A glutamine in a surface loop, with another glutamine on one side and a histidine on the other, marks the site on the PB1 domain of human protein kinase C zeta that this antibody Fv is designed to recognize. Beside the loop lies a helix rich in acidic residues. All structures and changes in binding described here are computational predictions, and none has been measured in the laboratory.

Target sequence: RVRLKAHYGGDIFITSVDAATTFEELCEEVRDMCRLHQQHPLTLKWVDSEGDPCTVSSQMELEEAFRLARQCRDEGLIIHVFPS

Starting Fv: VH: QVQLVQSGAEVKKPGASVKVSCKGSGYNFDRGPLHWVRQAPGQRLEWIGEIRPKYGDTYYNQKFKGRVTLTVDISASTAYMELSSLRSEDTAVYYCARPFWKDGDNLLTWVWGQGTLVTVSS VL: DVVMTQSPLSLPVTPGEPASISCRSSQSLLDDNGYTLLNWYLQKPGQSPQLLIYGVSRRASGVPDRFSGSGSGTDFTLKISRVEAEDVGVYYCMQASKTPQTFGQGTKVEIK

Predicted complex (target, then binder):
Amino acid sequence: RVRLKAHYGGDIFITSVDAATTFEELCEEVRDMCRLHQQHPLTLKWVDSEGDPCTVSSQMELEEAFRLARQCRDEGLIIHVFPS
Amino acid sequence: QVQLVQSGAEVKKPGASVKVSCKGSGYNFDRGPLHWVRQAPGQRLEWIGEIRPKYGDTYYNQKFKGRVTLTVDISASTAYMELSSLRSEDTAVYYCARPFWKDGDNLLTWVWGQGTLVTVSS
Amino acid sequence: DVVMTQSPLSLPVTPGEPASISCRSSQSLLDDNGYTLLNWYLQKPGQSPQLLIYGVSRRASGVPDRFSGSGSGTDFTLKISRVEAEDVGVYYCMQASKTPQTFGQGTKVEIK
């Protein structure tokens, strides 16, 4: 399991997801956790090892973010959530 | 495949209660909201409320204030809608439904149960 | 509650011809984030509703491109460019921008 720390509107939400979680499942969990309607548009940016926000918008980009986080010995992902 | 399967039709007398079940399969039941909607014969669809199984919070249409209770049993992958103090105007088909982002096409869909007819008559 | 008003309530069509359904809300549906939570559903005879359009103009998964949605603020339109026999049923608009979520009266589309 991978720890997910989501920053939304000045709040921080923490959960765990399976490494096999799809991008669509991740976005559903983020919307649910942040109390956004499931049909609301969403932009996710994960924070890389240099502290830079990198957009994640597909399954492939999510898998890459997980891979890079493990490579840098990170215990999970820090994600910034934007409702647009 | 994602499915929602509801309990069978019910006939009730005024003043009674009804509890409709909705069993989910093909997905992690505690992830995402589940909505309840009803449709009286010849009438528009009417939102009853929603429950977020993972967080346990519920949101109700105030029209049903004090008469509706939404619950879940995560271990059984089943949600319940209980409506009390039934009246003849509560005769309707009751649906559970949830929004779903389909893997691969990144487009929204909704999965609906088959509906449960509740008839309230004396 | 936000009142959703559809027009017409009954729409007899000839297959191959276009159809247009209007939906008006009693309040603006623009939310604080600039998004509009306005959907269209089709309920075919004897079936559960199915999502056609979400967010005013986005087609749901598997919905053919003859369906299109438009509008803003309080006025919204669903168009079917060429009606097919399988398109018969009752069409509903629905808003989720304000609680409670509310539906229009429905527009019954039928072959004449």

Residues are numbered sequentially along each chain, not by an antibody scheme. Each step mutates the parent, meaning the best design so far.

In step 1, heavy-chain P33N/R52Q/K102R gives a binder predicted to be equivalent to the parent. Heavy-chain Asn33 adds hydrogen bonds to target Gln38, against which the proline only packs. Heavy-chain Gln52 gives up the arginine's salt bridge to target Asp32 and bonds to target Glu28, while heavy-chain Arg102 finds no lasting partner. The pose shifts, and gains and losses may cancel. The parent is retained.

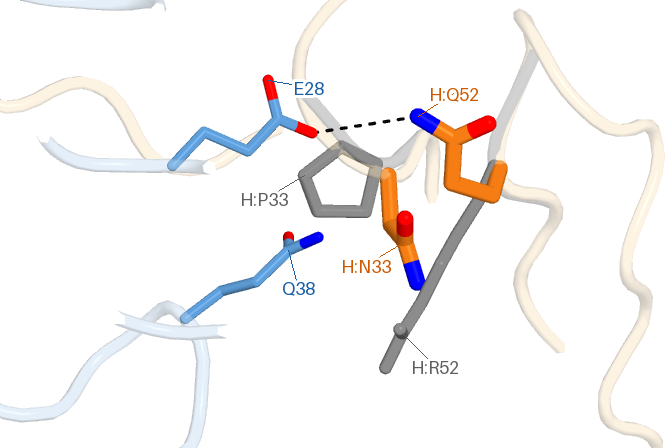
Heavy-chain R52Q and P33N near target Glu28 and Gln38, with the parent overlaid on the new pose, old side chains in gray, new ones in orange and target residues in blue. The close-ups each come from a single predicted structure, whose polar contacts are dashed; a bond that most other predictions lack is treated as absent in the text.

Step 2 is light-chain D31L, and predicted binding moves downward. The aspartate in CDR-L1 hydrogen-bonds to target His40; leucine cannot, and rests against target His37 instead. The Fv also shifts and loses some CDR-H2 contacts with target Thr15 and Glu29, so the cost may not be purely local. The mutation is dropped.

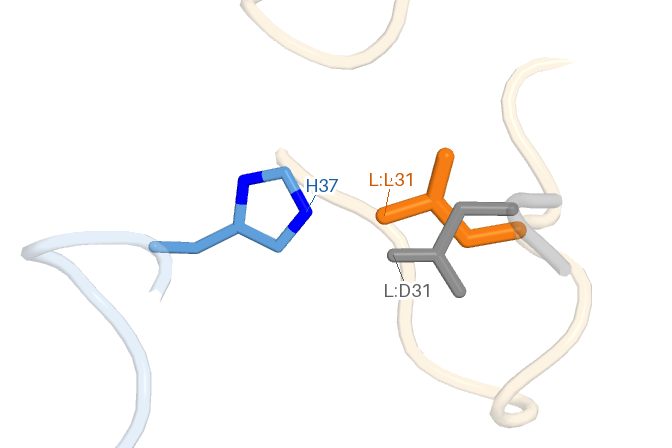
Light-chain D31L near target His37, with the parent overlaid on the new pose.

Step 3, light-chain D31Y/L37F/A96N, is predicted to bind more tightly than the parent. Light-chain Tyr31 trades the bond to target His40 for packing against target His37. Light-chain Phe37 keeps the leucine's contacts with target His37 and Gln39 and also reaches His40. In CDR-L3, light-chain Asn96 packs against target His37 and makes a backbone hydrogen bond to it, where alanine only grazes it. Aromatic rings plausibly suit this histidine-bearing loop, but this step cannot apportion the credit. All three mutations are carried forward.

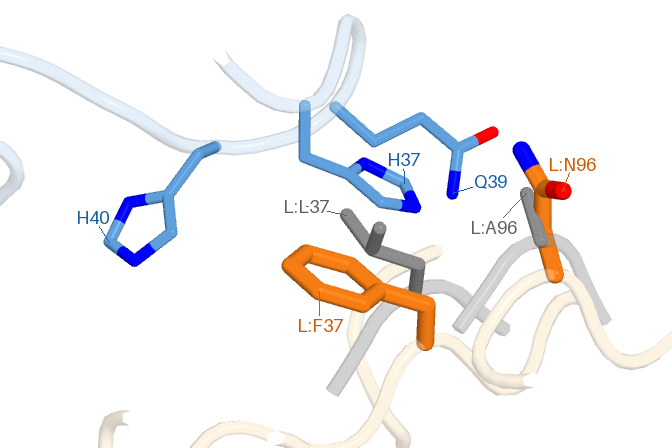
Light-chain L37F and A96N with target His37, Gln39 and His40.

When heavy-chain N106K is made in step 4, predicted binding stays about level. The CDR-H3 asparagine hardly meets target Pro41, whereas the longer lysine hydrogen-bonds to the backbone of target Ser57. Bonds from heavy-chain His35 and Glu50 to target Gln38 disappear, perhaps offsetting the gain. The parent stands.

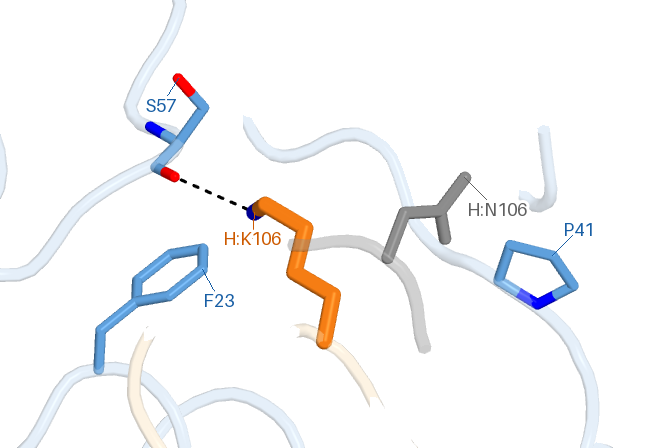
Heavy-chain N106K with target Phe23, Pro41 and Ser57.

Relative to the parent, heavy-chain P53L in step 5 yields a better predicted binder. Neither residue at this CDR-H2 position contacts the target consistently, and polar contacts with target Glu25 and Glu29 are lost elsewhere, so the contacts do not explain the result. Replacing proline may let the loop settle differently. The mutation joins the parent.

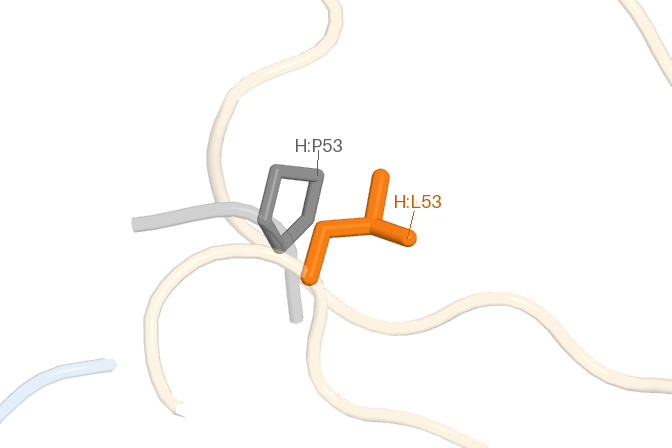
Heavy-chain P53L, with no target residue close enough to draw.

For heavy-chain D57Q, step 6, the predicted direction is slightly downward. The CDR-H2 aspartate forms a salt bridge with target Arg35, while the neutral glutamine holds no steady contact. Heavy-chain Arg52 also stops packing against that arginine, suggesting that the acid helps two positive side chains lie together. The aspartate is kept.

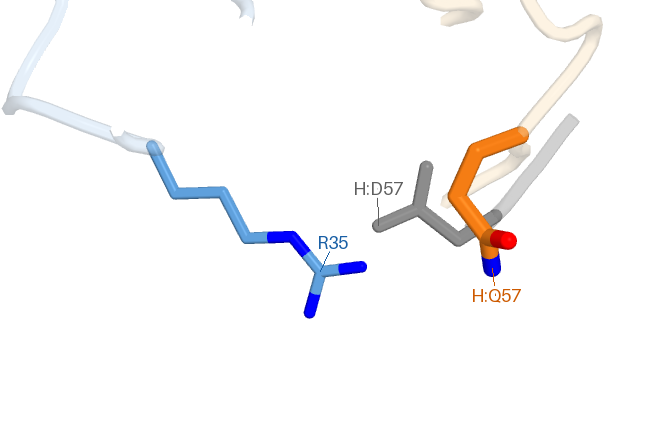
Heavy-chain D57Q beside target Arg35.

Step 7, the light-chain reversion F37L, is predicted to bind far more loosely than the parent. Leucine still touches target His37 and Gln39 but no longer reaches His40, and heavy-chain salt bridges rearrange. Because this isolates one mutation from step 3, it indicates that the phenylalanine matters, probably because its broad ring spans the target loop. The reversion is discarded.

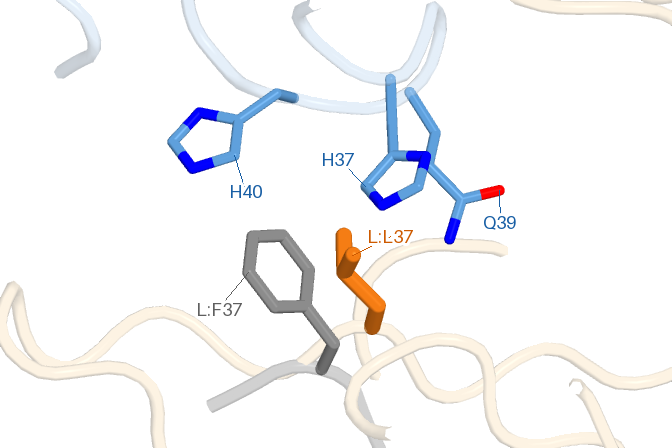
Light-chain F37L with target His37, Gln39 and His40.

With light-chain Q101Y in step 8, computed binding rises slightly. Neither side chain at this CDR-L3 position has a persistent target contact. Light-chain Asn96 gains a hydrogen bond to target Gln39 and loses its packing against target His37, so any benefit appears indirect. This variant becomes the parent.

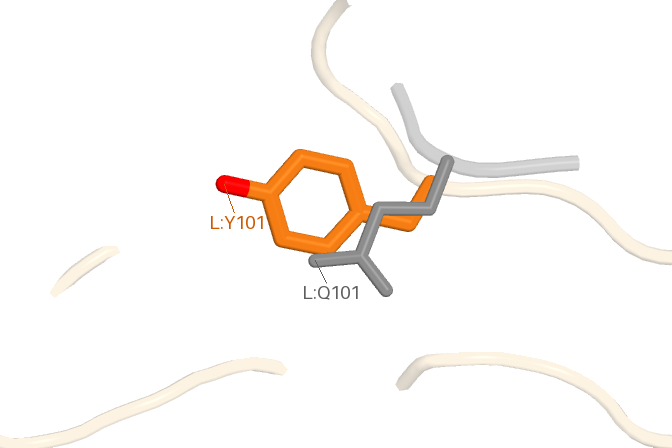
Light-chain Q101Y, with no target residue near enough to show.

Compared with this parent, light-chain F37T in step 9 makes a far poorer predicted binder. The small, branched threonine retains contact with target Gln39 but loses both target histidines, and the pose shifts. Together with the leucine result, this suggests that the position needs a large, flat surface. Phenylalanine stays.

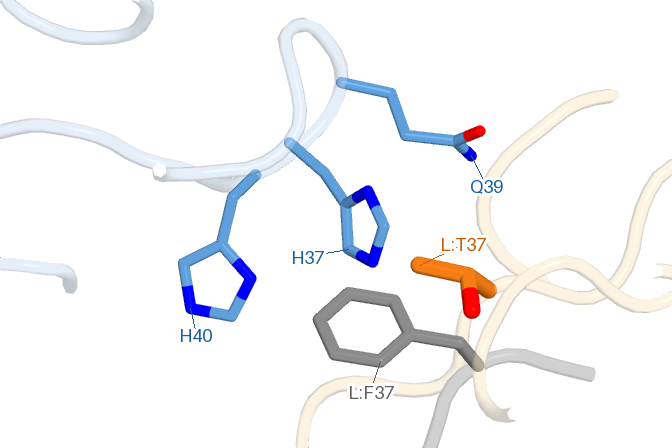
Light-chain F37T with target His37, Gln39 and His40.

Step 10 repeats heavy-chain D57Q on the current parent, and predicted binding declines. Glutamine only brushes target Arg35, without the salt bridge, and heavy-chain Arg52 again loses its packing there. Heavy-chain Tyr55 also comes away from target Asp32. Both backgrounds thus point to a preference for negative charge here, and the mutation is not kept.

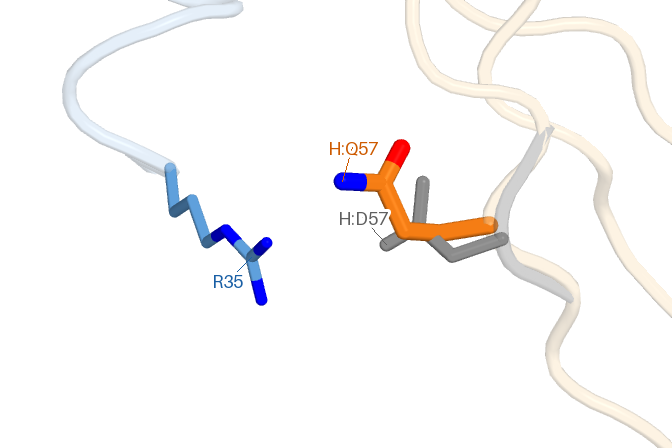
Heavy-chain D57Q and target Arg35.

Step 11, heavy-chain D103N, is expected to bind more weakly than the parent. In the parent, this CDR-H3 aspartate lies against target Phe23 and Cys27, makes a backbone hydrogen bond to target Glu24 and forms a salt bridge with target Arg31. Asparagine engages only target Glu24. Since the two side chains are similar in size, the lost charge is the likely cause. The parent is unchanged.

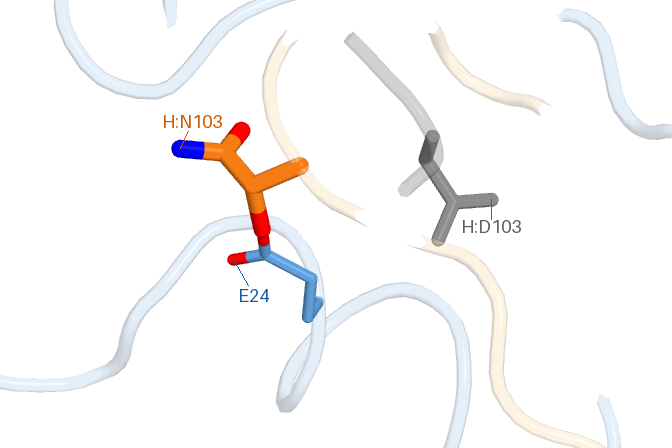
Heavy-chain D103N near target Glu24, with the parent overlaid on the new pose.

When heavy-chain D103Y is made in step 12, modelled binding goes down. Tyrosine packs against target Glu24 but reproduces none of the aspartate's interactions, and neighboring heavy-chain Gly104 loses its backbone bond to that glutamate. Added bulk apparently cannot replace the pairing with target Arg31, and the aspartate remains.

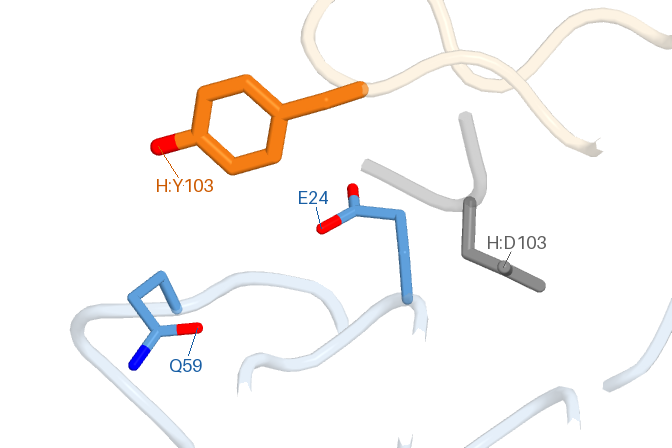
Heavy-chain D103Y near target Glu24 and Gln59, with the parent overlaid on the new pose.

Relative to the parent, heavy-chain D103Y/N106R with light-chain N96S, step 13, gives a poorer predicted binder. Heavy-chain Tyr103 keeps only the backbone bond to target Glu24. Heavy-chain Arg106 reaches the backbone of target Ser57, as lysine does, and light-chain Ser96 preserves the asparagine's bonds to target His37 and Gln39. The result is consistent with the cost of the tyrosine alone, although the other effects are not separated. None of these mutations is retained.

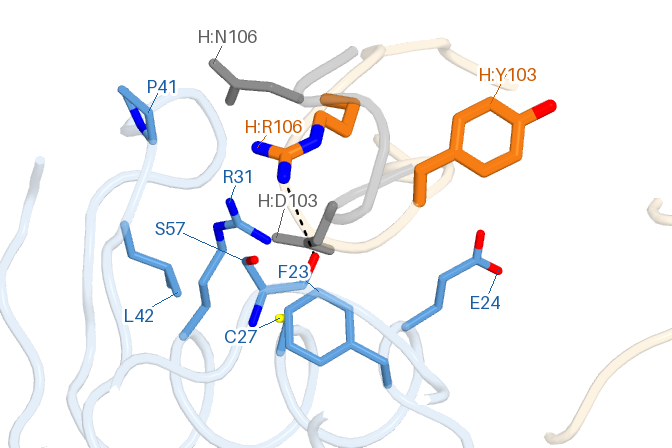
Heavy-chain D103Y and N106R with target residues including Phe23, Glu24, Arg31, Pro41 and Ser57.

Step 14 is heavy-chain L108Y, and the predicted direction is downward. The CDR-H3 leucine packs against target Gln39, and tyrosine extends to target Gln38 as well. However, heavy-chain Pro33 loses its own contact with Gln38, and heavy-chain Arg31 leaves target Glu28 and Glu29. The larger ring may disturb the seating of CDR-H1. Leucine is kept.

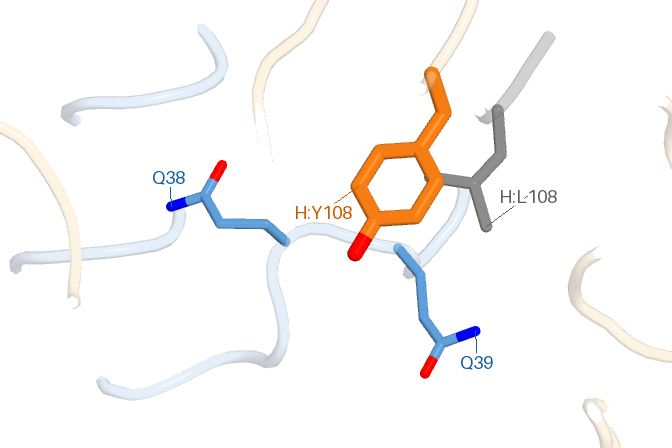
Heavy-chain L108Y with target Gln38 and Gln39.

The best design overall is that of step 8, carrying heavy-chain P53L and light-chain D31Y/L37F/A96N/Q101Y. It is predicted to bind far better than the starting Fv, with moderate confidence in the modelled interface.

Final Fv: VH: QVQLVQSGAEVKKPGASVKVSCKGSGYNFDRGPLHWVRQAPGQRLEWIGEIRLKYGDTYYNQKFKGRVTLTVDISASTAYMELSSLRSEDTAVYYCARPFWKDGDNLLTWVWGQGTLVTVSS VL: DVVMTQSPLSLPVTPGEPASISCRSSQSLLYDNGYTFLNWYLQKPGQSPQLLIYGVSRRASGVPDRFSGSGSGTDFTLKISRVEAEDVGVYYCMQNSKTPYTFGQGTKVEIK

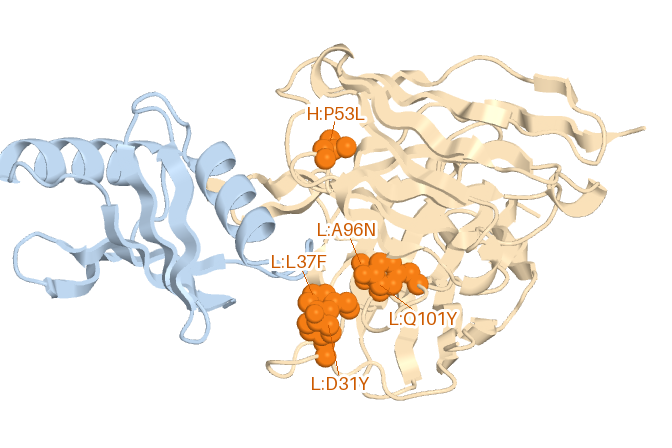
The final complex, with the target in pale blue, the Fv in pale orange and side chains that differ from the start as orange spheres.

The predictions favor a binder that covers the target loop from His37 to Pro41 while pairing with the charges in and beside the adjacent helix. On the loop, the clearest preference is for an aromatic ring at light-chain position 37, where phenylalanine spans target His37, Gln39 and His40. Light-chain Tyr31 and Tyr35 and heavy-chain Trp101 pack against the same loop, and polar side chains bond to target Gln38 and Gln39, although their individual contributions are not isolated. Despite the acidic helix, the target's arginines favor acids on the binder: heavy-chain Asp103 for target Arg31 and heavy-chain Asp57 for target Arg35. Basic heavy-chain residues meanwhile meet target Glu28, Glu29 and Asp32. Heavy-chain Leu53 and, slightly, light-chain Tyr101 are favored without steady target contact. The predictions disfavor shrinking light-chain Phe37, neutralizing either heavy-chain aspartate, enlarging heavy-chain Leu108 to tyrosine and, in the starting background, placing leucine at light-chain position 31.